User: How does this starting nanobody sit on its target, a DUF35 domain-containing protein from Bacillaceae?

Target: MDIRKLLKSILQQYGHDVVYVEKDRRFRCSCYSERSGESADPNCPKCFGTSFYVTFRKVKVRRVISSVPETLIGVNKLTEEGNVTLKAYVYYMEYDAYPKEGDLILEVDWKNGIPVNIKEKLFISVVEPKLGDQGRVEFYQVYCRYTPKGANDDDALSTH

Nanobody: QVQLQESGGGLVEAGGSLRLSCLGSGLNPNYGEMGWFRQAPGKEREFVASIDWLVNVTNYADSVKGRFTISRDNAKNTVYLQMSSLKPEDTAVYYCAGRVGRYRYVWGQGTQVTVSS

Predicted structure:
Amino acid sequence: MDIRKLLKSILQQYGHDVVYVEKDRRFRCSCYSERSGESADPNCPKCFGTSFYVTFRKVKVRRVISSVPETLIGVNKLTEEGNVTLKAYVYYMEYDAYPKEGDLILEVDWKNGIPVNIKEKLFISVVEPKLGDQGRVEFYQVYCRYTPKGANDDDALSTH
Amino acid sequence: QVQLQESGGGLVEAGGSLRLSCLGSGLNPNYGEMGWFRQAPGKEREFVASIDWLVNVTNYADSVKGRFTISRDNAKNTVYLQMSSLKPEDTAVYYCAGRVGRYRYVWGQGTQVTVSS
């Protein structure tokens, strides 16, 4: 059984599309201020708070809520002064999706193949390549934490 | 097979306007980045503008900001470059480019824009 083909079949049957936000560290976003030394505006609709130029691609994934170590996904713990709950997500992606830690996943609503609303913005904390017998990557498990949607993030979506 | 076809180039007087079109076919639906580059005689090809059709994010070279506008029509698989306030230094062959893989781009054949003084 070819594991890459099996995962493709599973994603086609049970998966869904997300918008993958890929950070390009070669270029800063226009919202970045070199004078202040601060990172980007966390509400910037061009870079989604990454402070770098970003590119976008559609990636088919399968999301599973499962038991994961809290240290892998950045789950917030109870503080002395209150409770914070952080959603934790594990994504399966094909071997050629090339996920990287620090990138973002946008769960979106789709209309006519176009993203029209961001439901969730997720930060990629850990990427685990799953290797086959020959040492090649067969697929990725991608561990994400929820991040608050920026006030202007939906402004980045298509006007279609 | 991915193909990009530019159109709309021509001769225009300084201060004038032109609209370039780039019709795409066979594009990879997983990548939305498309853009325009230009090459003047004896110079390196340079970035002009880009748009991502998956999201409404645009980028412009400093030399064209405020004068050029990139847009898309997803129903027609077409990207447009509206050029206004044209200058003689905008004279170049304009190329459409589209992202078809993580590191792979395809290019059109180019369309000539000539701005006379």

Expert: The structures and binding effects here all come from computation, not measurement. Numbering is sequential along each chain, and mutations are always in the nanobody. It lies across the target strand carrying Thr55 to Lys58. CDR1 makes a backbone hydrogen bond to Lys58, CDR2 packs around Phe56, and two CDR3 arginines form salt bridges with target Glu22.

User: What happens with Leu54 to Ile, Val55 to Asn and Asn59 to Val?

Expert: The step scores far below the start, which remains the working design. Leu54 packs against target Phe56, Arg57, Lys58 and Trp110, Val55 against Phe56, and Asn59 against target Tyr53. The variant has no reliable pose, so the mutations' effects cannot be separated.

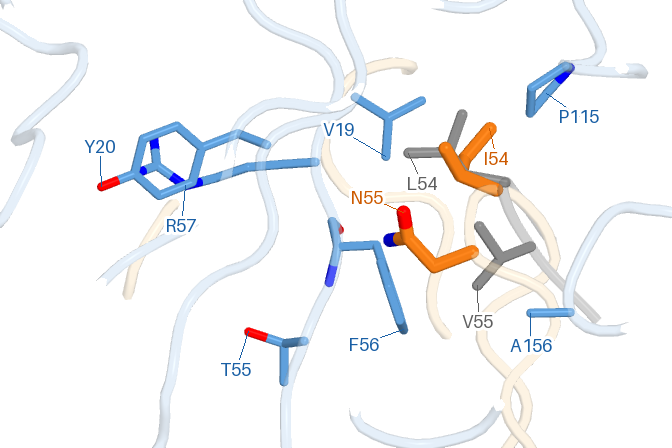
Leu54 to Ile and Val55 to Asn on the earlier pose near target Phe56 and Arg57, with old side chains gray, new ones orange and target residues blue. Here and below, any dashes link polar atoms that lie close in one sampled model; some don't hold up in repeat predictions, and the text doesn't count them.

User: And Leu54 to Trp alone?

Expert: It is predicted to be strongly deleterious, and the placement becomes uncertain. The indole may be too bulky for leucine's space between target Phe56 and Trp110.

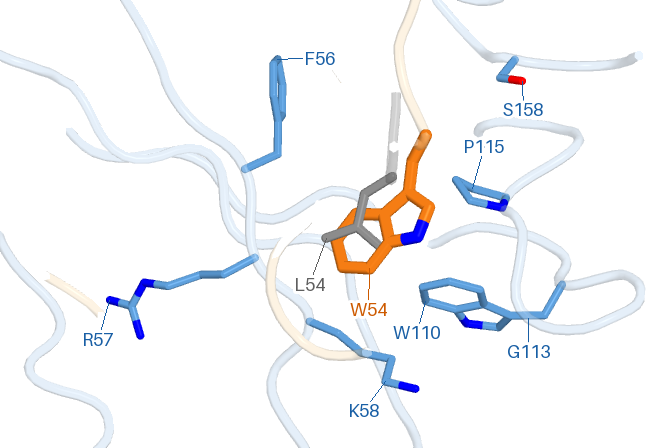
Leu54 to Trp near target Phe56, Lys58 and Trp110.

User: What about Gly32 to Lys, Asp52 to Thr and Thr58 to Val?

Expert: The calculation heavily disfavors them and finds no dependable pose. Gly32 grazes target Phe56, Asp52 rests on it, and Thr58 makes a backbone hydrogen bond to target Lys46. Lysine could crowd that spot, but it is not tested alone.

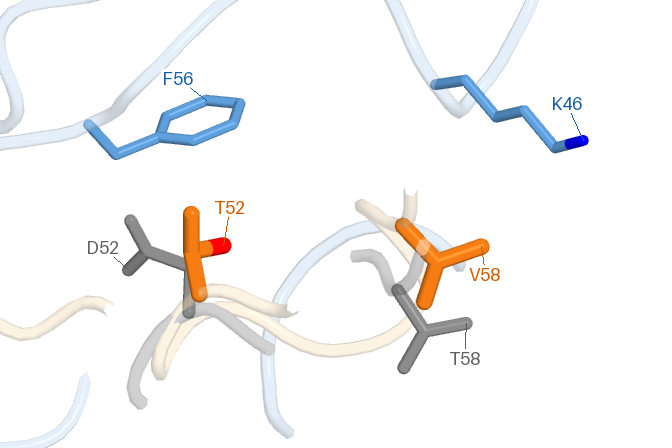
Asp52 to Thr and Thr58 to Val near target Lys46 and Phe56.

User: How does Tyr103 to Asp fare?

Expert: It scores above the start and becomes the working design. Tyrosine only brushes target Lys100, and aspartate makes no lasting contact. Nanobody Val55 gains packing on target Ala156, while Arg102 moves away from both target Glu22 and the like-charged Arg57. These contacts do not clearly explain the gain.

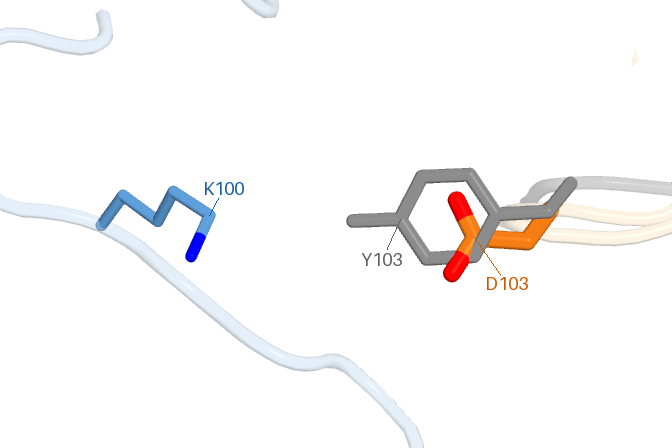
Tyr103 to Asp near target Lys100.

User: What of Asp52 to Glu, Asn56 to Asp and Asp103 to Arg?

Expert: Together they are predicted to be beneficial, and all are carried forward. Glu52 still packs on target Phe56, Asp56 loses its hold on target Ala156 and Ser158, and position 103 remains without steady contact. Elsewhere some CDR2 packing goes, but Asn59 hydrogen-bonds to target Lys46 and Arg102 regains its salt bridge. No single mutation can take the credit.

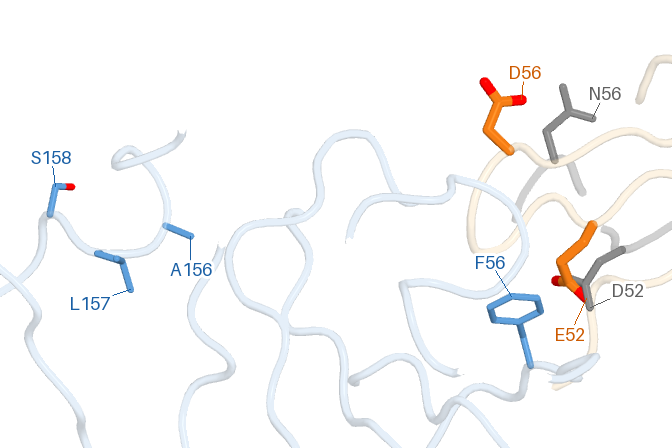
Asp52 to Glu and Asn56 to Asp near target Phe56, Ala156 and Ser158.

User: And Asn30 to Thr?

Expert: This scores below the working design. The backbone hydrogen bond to target Lys58 survives, but the packing against it goes, as does Arg102's packing on target Arg57. Threonine, branched close to the backbone, may lie less well along the lysine.

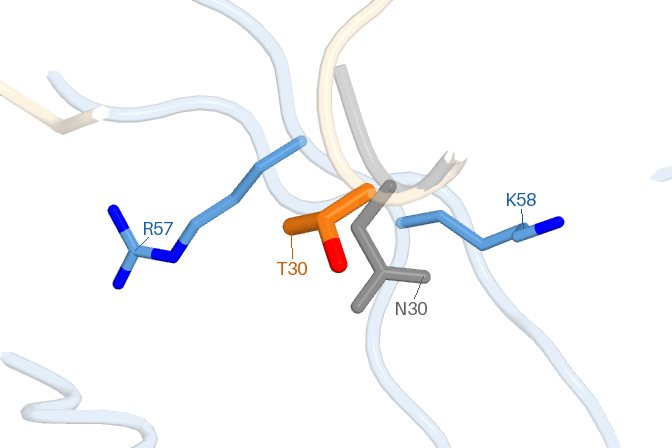
Asn30 to Thr near target Arg57 and Lys58.

User: What do Asn30 to Tyr, Leu54 to Pro and Arg99 to Lys do?

Expert: They score far lower, with no trustworthy pose. Beforehand, Asn30 holds target Lys58, Leu54 sits against Phe56 and Trp110, and Arg99 packs on target Thr55. Proline could distort CDR2, though any of the three might contribute.

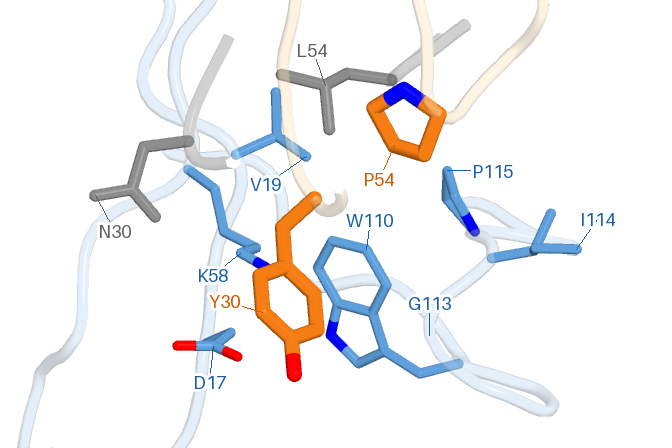
Leu54 to Pro and Asn30 to Tyr on the earlier pose near target Lys58 and Trp110.

User: What about Asn30 to Gln, Trp53 to Tyr and Arg102 to Tyr?

Expert: The calculation favors this set, making it the working design. Gln30 keeps asparagine's contacts and adds a hydrogen bond to the target's Lys58 backbone. Nanobody position 53 moves from target Pro115 to Ile114. Tyr102 keeps the packing on target Tyr98 and gives up the Glu22 salt bridge, but removes a positive charge near target Arg57 and Lys100. The pose shifts, and nanobody Glu33 and Glu52 gain hydrogen bonds to target Thr55. Less repulsion and these new bonds may both help.

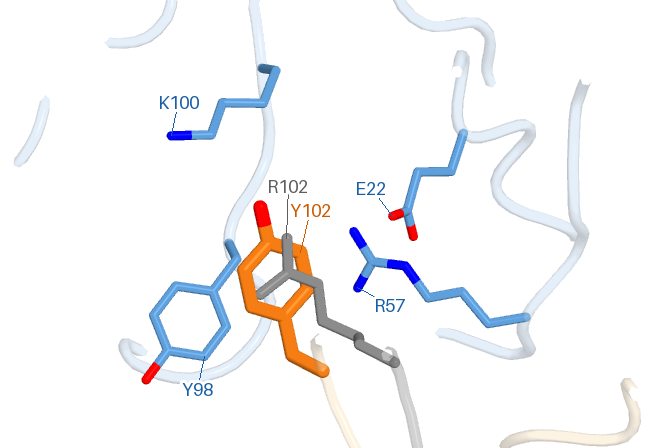
Arg102 to Tyr near target Glu22, Arg57, Tyr98 and Lys100.

User: And Tyr102 to Val?

Expert: It is predicted to be deleterious. Valine still meets target Tyr98 and also touches Arg57, but Leu54 trades target Trp110 for Pro115, and Val55 leaves target Ala156. The aromatic ring may seat the whole nanobody better.

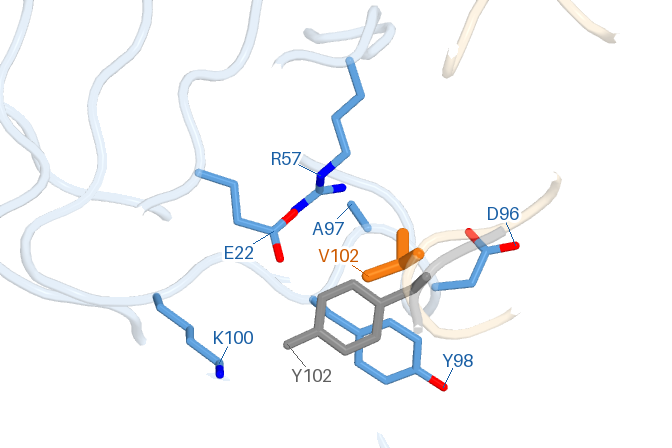
Tyr102 to Val near target Arg57 and Tyr98.

User: How about Arg99 to Ile?

Expert: The score falls far below the working design's, and no clear pose emerges. Isoleucine cannot form arginine's salt bridge to target Glu22, which apparently outweighs the repulsion from nearby target Arg57.

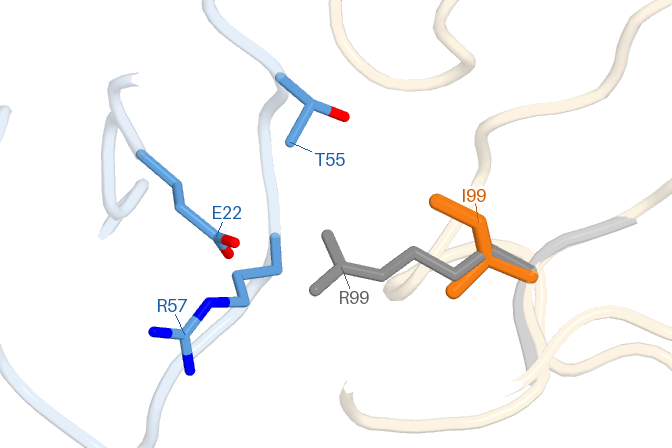
Arg99 to Ile on the earlier pose near target Glu22, Thr55 and Arg57.

User: What happens with Gln30 to Asn, Ser50 to His and Tyr102 to Val?

Expert: They are strongly disfavored by the calculation, leaving the placement unresolved. The original residues contact target Lys58, Tyr53 and Tyr98, respectively. Valine alone costs less, so losing serine's hydrogen bond to target Tyr53 may add to the damage.

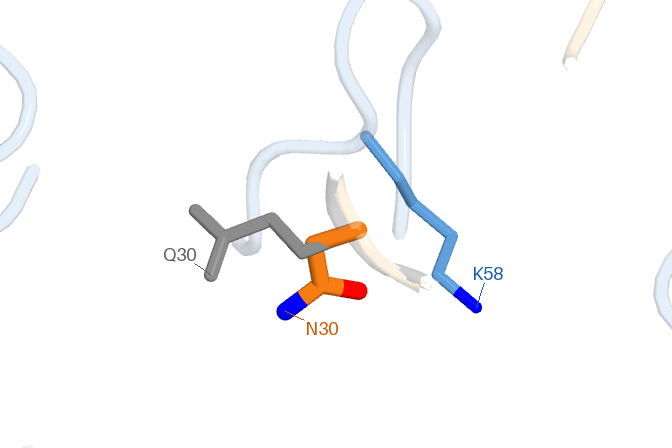
Gln30 to Asn near target Lys58.

User: And Gly32 to Lys, Ser50 to Gln and Leu54 to Ile?

Expert: These are predicted to be severely deleterious, without a settled pose. Small residues beside target Phe56 and Tyr53 grow, and the leucine against Trp110 changes shape. Crowding is plausible, but its source is unclear.

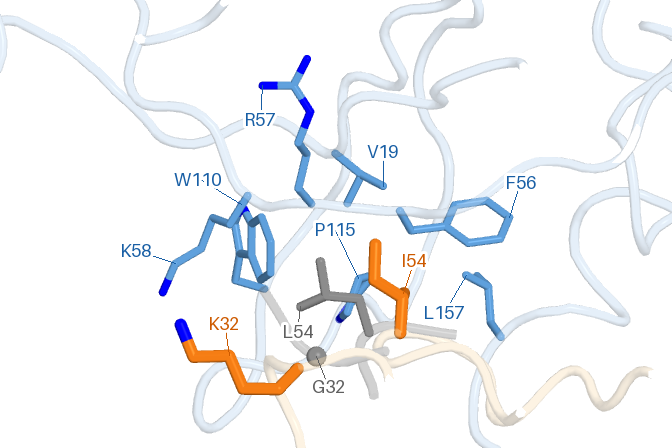
Leu54 to Ile and Gly32 to Lys on the earlier pose near target Phe56 and Trp110.

User: What does Gln30 to Asn do alone?

Expert: It is predicted to be neutral, and the working design keeps glutamine. Asparagine retains the backbone hydrogen bond and packing with target Lys58, so glutamine's extra bond seems dispensable. This also points to the other mutations in both mixed steps that exchange these amides.

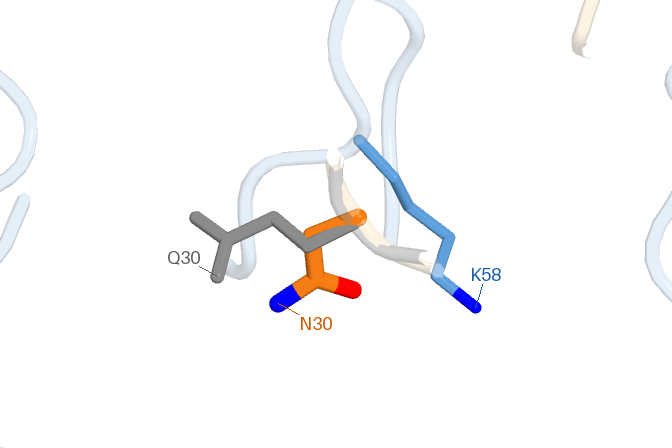
Gln30 to Asn beside target Lys58.

User: What about Ser50 to Phe, Glu52 to Tyr and Asp56 to Gly?

Expert: The variant scores far below the working design and cannot be placed reliably. Ser50 hydrogen-bonds to target Tyr53, Glu52 to target Thr55 and the Phe56 backbone, and Asp56 by now has a backbone bond to target Ala156. Rings may not fit these polar sites, and glycine may loosen the loop.

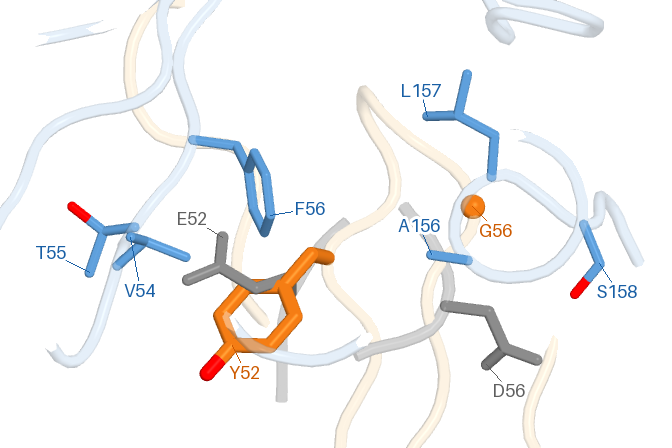
Glu52 to Tyr and Asp56 to Gly near target Thr55, Phe56 and Ala156.

User: And Glu52 to Asp, Asn59 to Asp and Tyr102 to Trp?

Expert: The calculation strongly disfavors them and gives no convincing pose. Aspartate may fall short of Glu52's bonds to target Thr55 and Phe56, but a new charge beside target Tyr53 or a larger ring against Tyr98 could also matter.

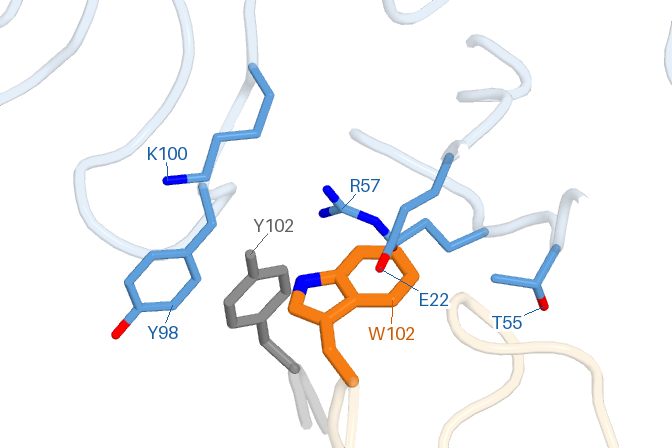
Tyr102 to Trp on the earlier pose near target Arg57, Tyr98 and Lys100.

User: Which design comes out best?

Expert: The one carrying Gln30, Glu52, Tyr53, Asp56, Tyr102 and Arg103. It scores far above the start, with a moderately confident predicted interface.

Final design: QVQLQESGGGLVEAGGSLRLSCLGSGLNPQYGEMGWFRQAPGKEREFVASIEYLVDVTNYADSVKGRFTISRDNAKNTVYLQMSSLKPEDTAVYYCAGRVGYRRYVWGQGTQVTVSS

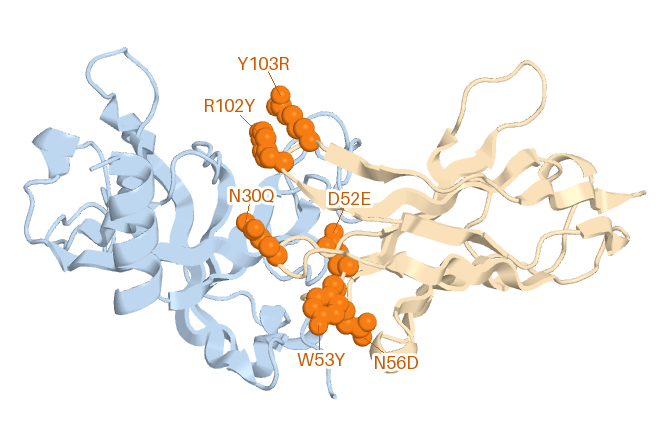
The final complex, with the target pale blue, the nanobody pale orange and side chains that differ from the start as orange spheres.

User: What does this target want from a binder?

Expert: The predictions favor nanobody Leu54 between target Phe56 and Trp110, and Arg99 paired with target Glu22. They prefer an amide side chain at position 30 along target Lys58, and tyrosine over valine at 102 against target Tyr98. The best model also hydrogen-bonds to target Tyr53 and Thr55 through Glu33, Ser50 and Glu52, though their individual contributions are untested.

They argue against tryptophan at 54, isoleucine at 99 and threonine at 30. Larger residues at 32 and 50 also look unfavorable, but that evidence comes only from combined mutations.